The binder covers a mixed surface on its target, a bacterial DUF1273 family protein. This surface takes in the largely nonpolar start of the chain, several strands bearing aromatic and acidic side chains, and the neighboring loops and helices.

The target sequence is: MSLNIYTVSFFGHRELPNLFALEDKLMSILRNLINSKEYVEFLVGRDGDFDLLASAAIKRAVASYGNGNTHFTLVLPYMKAEYRNNEKEYLNYYDEVEVCAESSEAHPKSAIFERNKQMIIRSDLVICAIERKSGGAAKAVKYAEQHGKKIINLFDDEAVDKLP

The starting minibinder, 90 residues long, is: LYLTKDYKSYIVSVKIKDNQEIKLAKRVKMDLGGEEATLYFLGKKDNVLIFKVRAGKDFTKEDVKEVVKQYLDKEGIEYDEDSIEVEEYR

Backbone model:
Amino acid sequence: MSLNIYTVSFFGHRELPNLFALEDKLMSILRNLINSKEYVEFLVGRDGDFDLLASAAIKRAVASYGNGNTHFTLVLPYMKAEYRNNEKEYLNYYDEVEVCAESSEAHPKSAIFERNKQMIIRSDLVICAIERKSGGAAKAVKYAEQHGKKIINLFDDEAVDKLP
Amino acid sequence: LYLTKDYKSYIVSVKIKDNQEIKLAKRVKMDLGGEEATLYFLGKKDNVLIFKVRAGKDFTKEDVKEVVKQYLDKEGIEYDEDSIEVEEYR
Repeated sequence: MSLNIYTVSFFGHRELPNLFALEDKLMSILRNLINSKEYVEFLVGRDGDFDLLASAAIKRAVASYGNGNTHFTLVLPYMKAEYRNNEKEYLNYYDEVEVCAESSEAHPKSAIFERNKQMIIRSDLVICAIERKSGGAAKAVKYAEQHGKKIINLFDDEAVDKLP
Repeated sequence: LYLTKDYKSYIVSVKIKDNQEIKLAKRVKMDLGGEEATLYFLGKKDNVLIFKVRAGKDFTKEDVKEVVKQYLDKEGIEYDEDSIEVEEYR
């Protein structure tokens, strides 16, 4: 008997000035995922404002609605001194910290995108906060579209209605 | 930039004897023959325990099964050895 793990990854712009508008919508989506799926794995980066917002929302949702059915993973594009030097703090916040092997072997300029591709490959759902077509998050979402992944953009007025 | 060890992840299921109270840490490090593996307790479904095991690429499925057995033995949990299933996970 295998566990049905529903894997969700998150991509958004590094600078997001209107965070409060996104958080409520994201919390609604996270609650529905936690309550409707047998098990949920959340994959996040730590590259900017949206990653921090998503991480905080995940922690809040797990605390509020969790039933022991979640796993919260930080995926690093390569080993970072900040993680190495603060491992206990990181593992107190995330359930797991994974260093992506494929992106660690990549050129530094492409490592973040390679990490994002590997997260998308693993995912059943991509949640994003994208307003413009440029930037690393937009490239990640385009990759997800090209690979047939289900995508929910938090800027879409109907984002909550698109839950699986 | 530092090179990282190649790891593989596995999902492991194991059936336990009825009515055992399960109080397992979310994360534990185990060692098999000098090679480290990390076990994540994902939960219990009926009488089946589910783990994610992250291990170096040189671990075989048999090694993953063995490290889970050693952990359950260490914790004093009674399980059906023949029920253990190991599946590669991403």

All structures and all shifts in binding described here come from computation, with no experiment to confirm them. Each design is compared with its parent, the best design up to that point, and ranking higher means better predicted binding.

The first design changes binder tyrosine 89 to glutamate and ranks lower than the parent. From its loop, Tyr89 rests against target Ile5 and hydrogen bonds to target Glu41. Glutamate gives up both interactions and brings a negative charge near Glu41, which probably repels it.

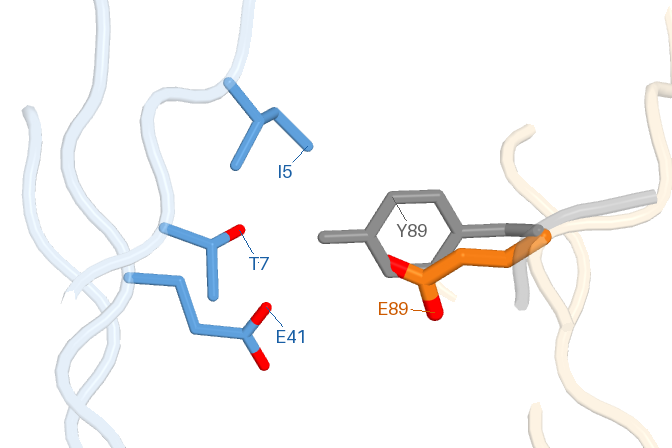
Tyrosine 89 to glutamate, with the old side chain in gray, the new one in orange, and target Ile5, Thr7 and Glu41 in blue. Dashes in these pictures mark polar contacts in a single prediction; the text counts only contacts that most of the models share.

Mutating arginine 27 to tryptophan, in the binder's second strand, also lowers the rank. Both side chains lie against target Leu91, but only arginine hydrogen bonds to its backbone. Other contacts rearrange too: binder Lys26 loses its bond to the backbone of target Thr70, while binder Lys29 gains a salt bridge to target Glu87.

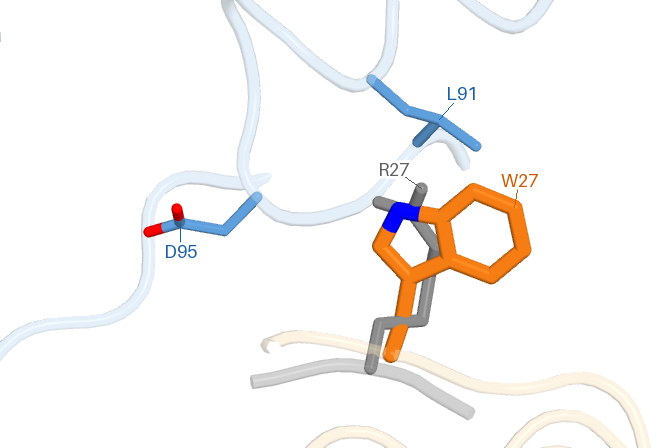
Arginine 27 to tryptophan, beside target Leu91 and Asp95.

Two binder loop mutations come together, lysine 26 to leucine and arginine 90 to glutamate, and the design ranks far lower. Lys26 hydrogen bonds to target Tyr39 and the Thr70 backbone and leans on target Asp95, whereas leucine finds no lasting partner. Position 90 only grazes target Arg122 either way. Losing the lysine looks the likelier cause, but neither mutation is tested alone.

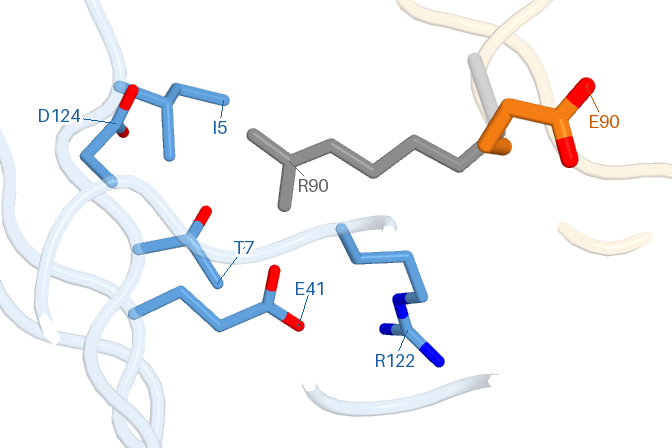
Arginine 90 to glutamate, with target Glu41, Arg122 and Asp124.

Changing threonine 4 to serine in the binder's opening loop leaves the rank about the same. Threonine brushes target Val99 and Ala101, and the smaller serine settles against Val99. Elsewhere, binder Lys45 stops packing against target Glu38. With no net gain, the parent keeps threonine.

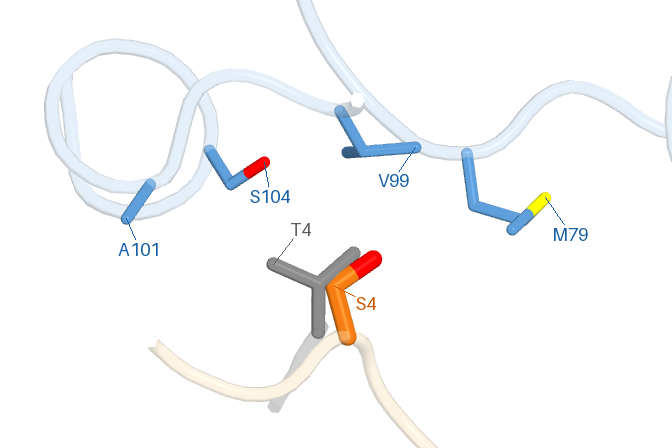
Threonine 4 to serine, near target Val99 and Ala101.

With binder arginine 90 to tryptophan, the design ranks higher. Arginine at this end of the chain hardly reaches target Arg122, whose positive charge it shares. The broad, neutral indole ring lies against both target Ile121 and Arg122, and that added packing plausibly explains the gain. This design becomes the parent.

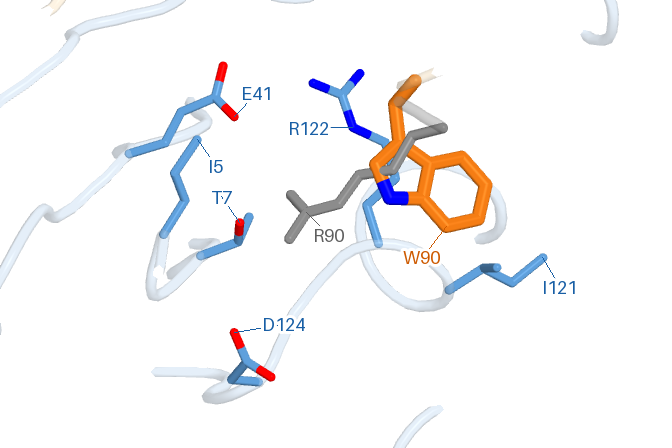
Arginine 90 to tryptophan, with target Ile121, Arg122 and their neighbors.

Next comes lysine 52 to arginine in the binder's fourth strand, which ranks far lower. Either residue forms salt bridges with target Glu41 and Glu96 while sitting near the positive target Arg122. The visible loss is the hydrogen bond from binder Tyr89 to Glu41. The bulkier guanidinium group may disturb this shared site, so conserving charge is no guarantee of safety.

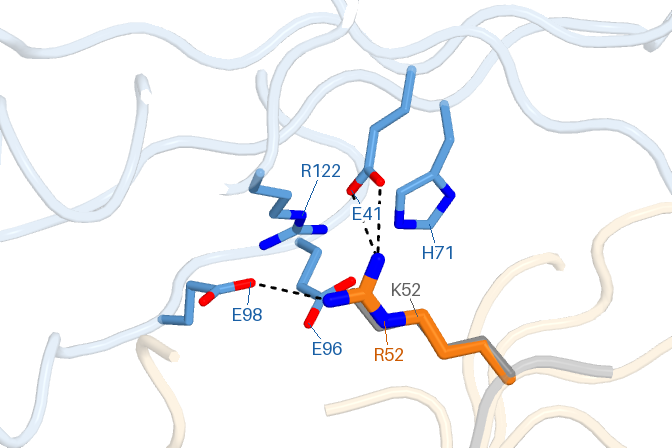
Lysine 52 to arginine, among target Glu41, Glu96 and Arg122.

Pairing isoleucine 11 to valine with tyrosine 89 to isoleucine puts the binder far lower in rank. Ile11, in the first strand, presses on target Met1 and Ile5, while the shorter valine only skims target Leu3 and Ile5. Isoleucine at 89 keeps neither the tyrosine's contact with Ile5 nor its bond to target Glu41. Both mutations loosen the cover over Ile5, and their effects cannot be separated.

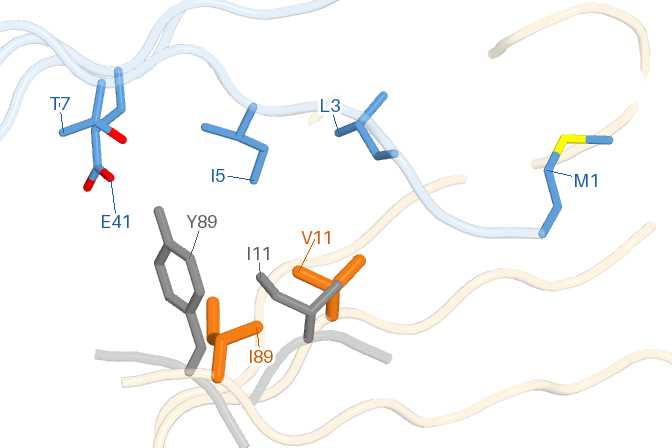
Isoleucine 11 to valine and tyrosine 89 to isoleucine, with target Met1, Leu3, Ile5 and Glu41.

A design carrying binder tryptophan 90 to aspartate ranks far lower. An acid might seem a natural partner for target Arg122, but this short side chain holds no stable contact, and the ring's packing against target Ile121 and Arg122 is gone. New contacts from the binder's opening loop do not compensate.

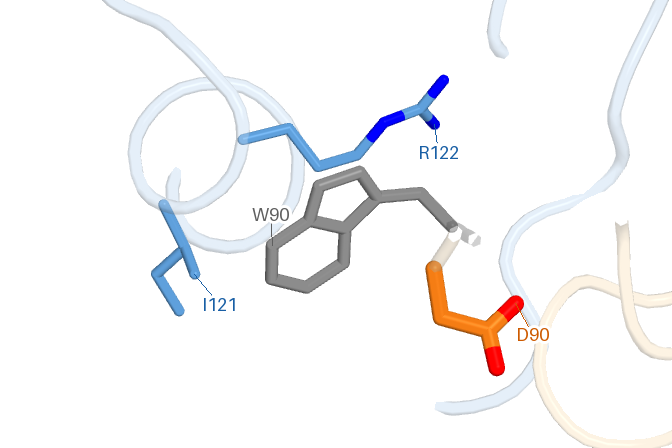
Tryptophan 90 to aspartate, beside target Ile121 and Arg122.

The binder loop mutations lysine 5 to glycine and tyrosine 89 to histidine together rank far lower. Glycine removes a salt bridge to target Glu105. Histidine, though aromatic and polar, is shorter than tyrosine, so that it scarcely meets target Ile5 and lacks the bond to target Glu41. Either loss, or both, could account for the drop.

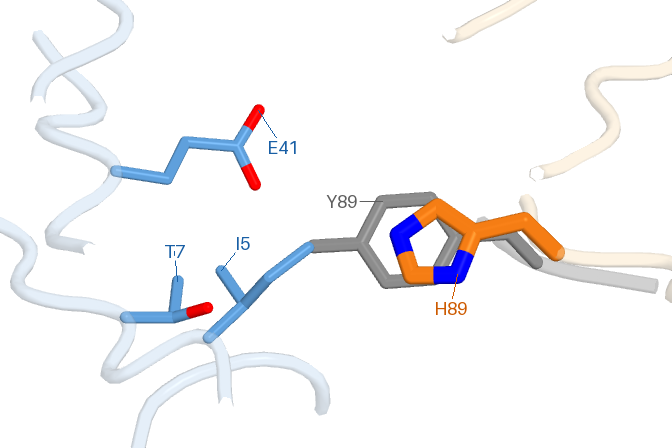
Tyrosine 89 to histidine, near target Ile5, Thr7 and Glu41.

Changing binder arginine 27 to isoleucine sends the rank far lower. In this parent the arginine lies along target Leu91, whereas isoleucine leaves Leu91 and makes only a glancing contact with target Asp95. Taken with the earlier tryptophan result, this suggests that the site prefers a long, flexible side chain with a polar tip.

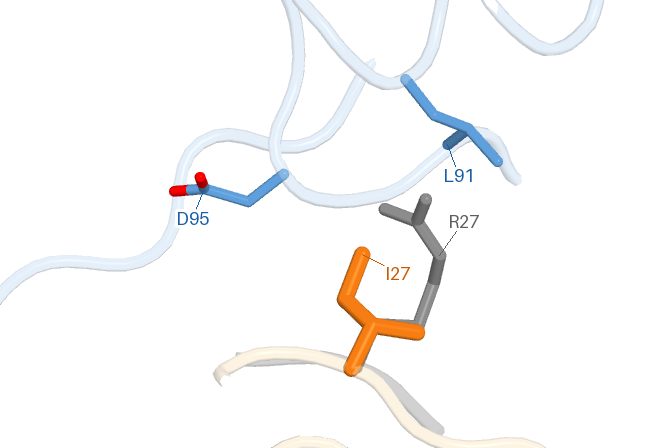
Arginine 27 to isoleucine, with target Leu91 and Asp95.

The mutation of binder tryptophan 90 to methionine likewise ranks far lower. Methionine still meets target Arg122 but no longer covers target Ile121. Being hydrophobic is apparently not enough at this position, although the fall is large for so modest a change in contacts.

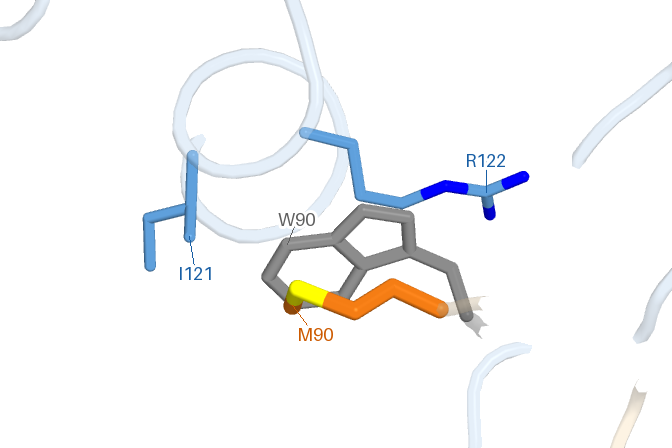
Tryptophan 90 to methionine, next to target Ile121 and Arg122.

In the binder's fourth strand, isoleucine 50 to phenylalanine ranks higher. Isoleucine touches only target Leu3, while the phenyl ring spreads across target Met1, Ser2 and Leu3. The larger, flat side chain probably buries more of the start of the target chain. Phe50 joins Trp90 in the parent.

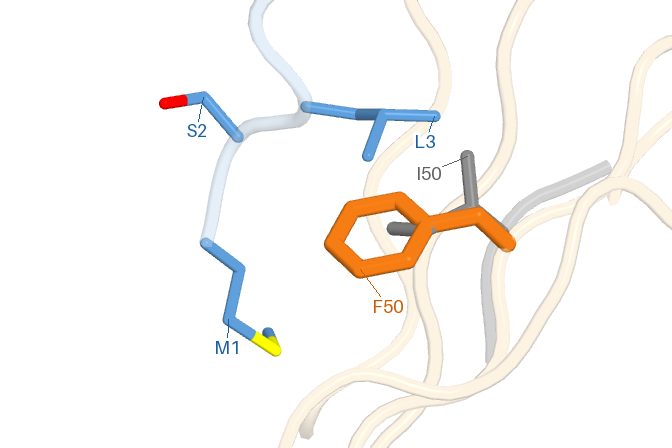
Isoleucine 50 to phenylalanine, beside target Met1, Ser2 and Leu3.

Mutating binder lysine 52 to tyrosine gives a far lower rank. Tyrosine fits against target His71 and Glu96 and hydrogen bonds to the latter, but the salt bridges to target Glu41 and Glu96 disappear. The backbone of binder Leu42 also loses its bond to target Tyr39. Neutral contacts seem a poor substitute for a positive charge between these acids.

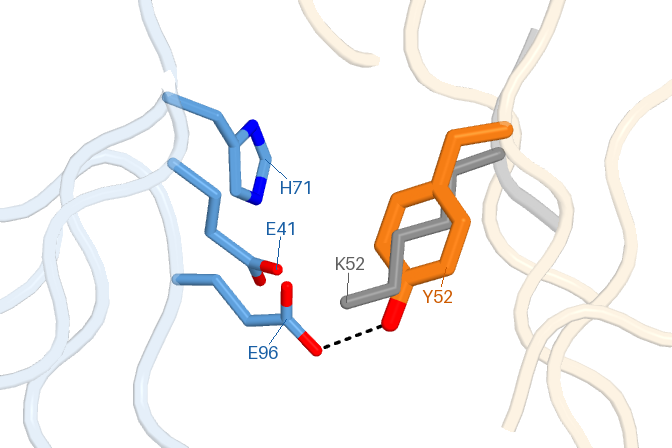
Lysine 52 to tyrosine, among target Glu41, His71 and Glu96.

Combining leucine 3 to tryptophan with isoleucine 11 to glycine leaves the binder ranked far lower. Tryptophan in the opening loop makes fuller contact with target Met79, but glycine has no side chain to offer target Ile5. The whole binder shifts: its Lys52 and Tyr89 lose their bonds to target Glu41, and its Trp90 leaves target Ile121. Removing Ile11 may undermine the pose, though the added bulk at position 3 could also move it.

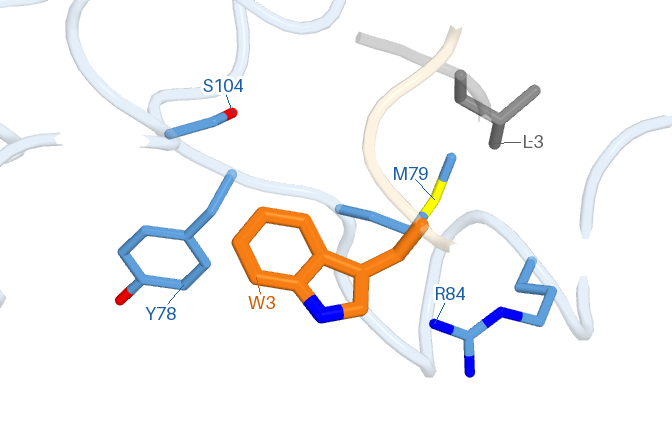
Leucine 3 to tryptophan near target Met79 and Arg84, with the old binder laid onto the new pose.

Leucine 3 to asparagine, together with glycine 43 to methionine, ranks higher. In the binder's third strand, methionine reaches target Leu3 and Tyr39, where glycine had no lasting contact. Asparagine trades a faint touch on target Met79 for equally light ones around target Val99, but binder Tyr2 and Thr4 now form backbone-to-backbone hydrogen bonds with Val99. The new packing, this strand-like pairing, or both may outweigh a lost backbone bond from binder Leu42 to target Tyr39. Both mutations pass into the parent.

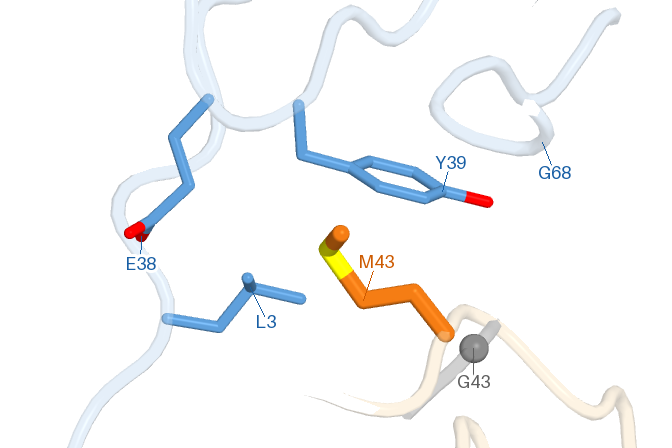
Glycine 43 to methionine, with target Leu3, Glu38 and Tyr39.

On this parent, binder tryptophan 90 to lysine ranks about level. Lysine lies against target Arg122 despite their like charges and gives up target Ile121, while binder Leu1 loses packing against target Tyr83 and Glu87. The contacts do not explain why lysine is tolerated when methionine is not, though the two are tested in different parents. Trp90 stays.

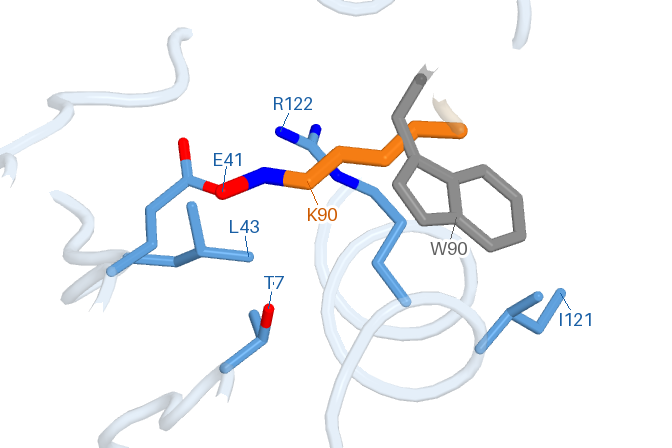
Tryptophan 90 to lysine, near target Glu41, Ile121 and Arg122.

Changing binder phenylalanine 50 to tyrosine makes little difference to the rank. Tyrosine keeps the contact with target Leu3 but not those with target Met1 and Ser2, and binder Lys45 loses its bond to the Ser2 backbone. An aromatic ring against Leu3 may therefore matter more than the exact spread of contacts. The parent retains Phe50.

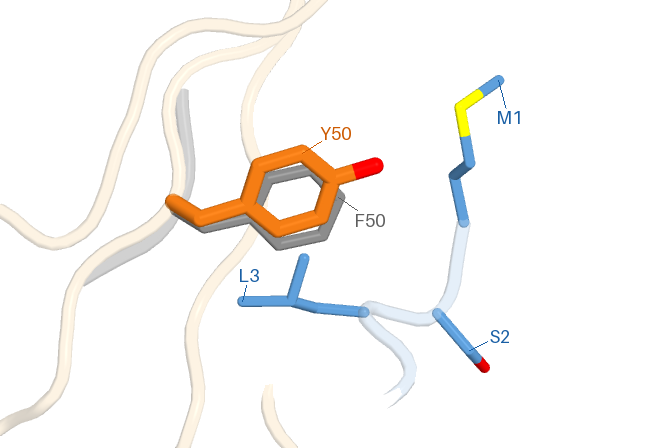
Phenylalanine 50 to tyrosine, beside target Met1, Ser2 and Leu3.

The best design overall is: LYNTKDYKSYIVSVKIKDNQEIKLAKRVKMDLGGEEATLYFLMKKDNVLFFKVRAGKDFTKEDVKEVVKQYLDKEGIEYDEDSIEVEEYW

It carries leucine 3 to asparagine, glycine 43 to methionine, isoleucine 50 to phenylalanine and arginine 90 to tryptophan. It ranks far higher than the starting design, and its interface is predicted with confidence.

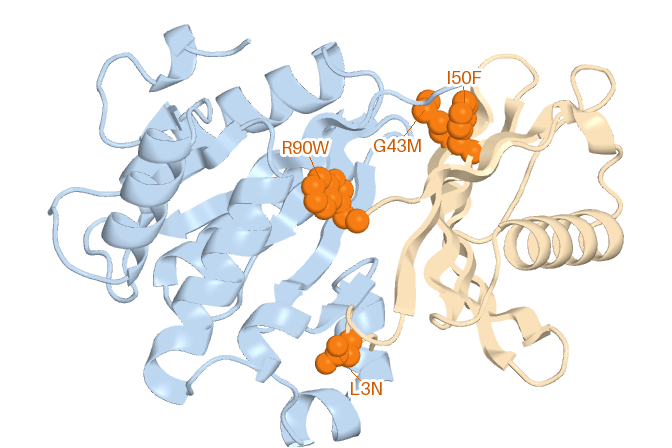
The final complex, with the target in pale blue, the binder in pale orange, and side chains that differ from the start as orange spheres.

Against this target, the predictions favor generous nonpolar cover for the start of its chain. That means an aromatic ring at binder position 50 against target Leu3, with binder Ile11 and Tyr89 over target Ile5. Binder Met43 and Asn3 are favored as a pair, bringing more packing and backbone pairing with target Val99. At binder position 90, tryptophan against target Ile121 and Arg122 is favored, although lysine does about as well in the final background.

The polar sites appear to need a particular shape as well as the appropriate chemistry. The predictions favor binder Lys52 between target Glu41 and Glu96, the hydroxyl of binder Tyr89 on Glu41, and binder Arg27 along target Leu91. Binder Lys5, facing target Glu105, and binder Lys26, facing target Tyr39 and Thr70, also look worth keeping, though like Ile11 they are mutated only in pairs. The predictions disfavor an acid at binder position 89, aspartate or methionine at 90, arginine or tyrosine at 52, tryptophan or isoleucine at 27, and combinations that shorten the side chains covering target Ile5.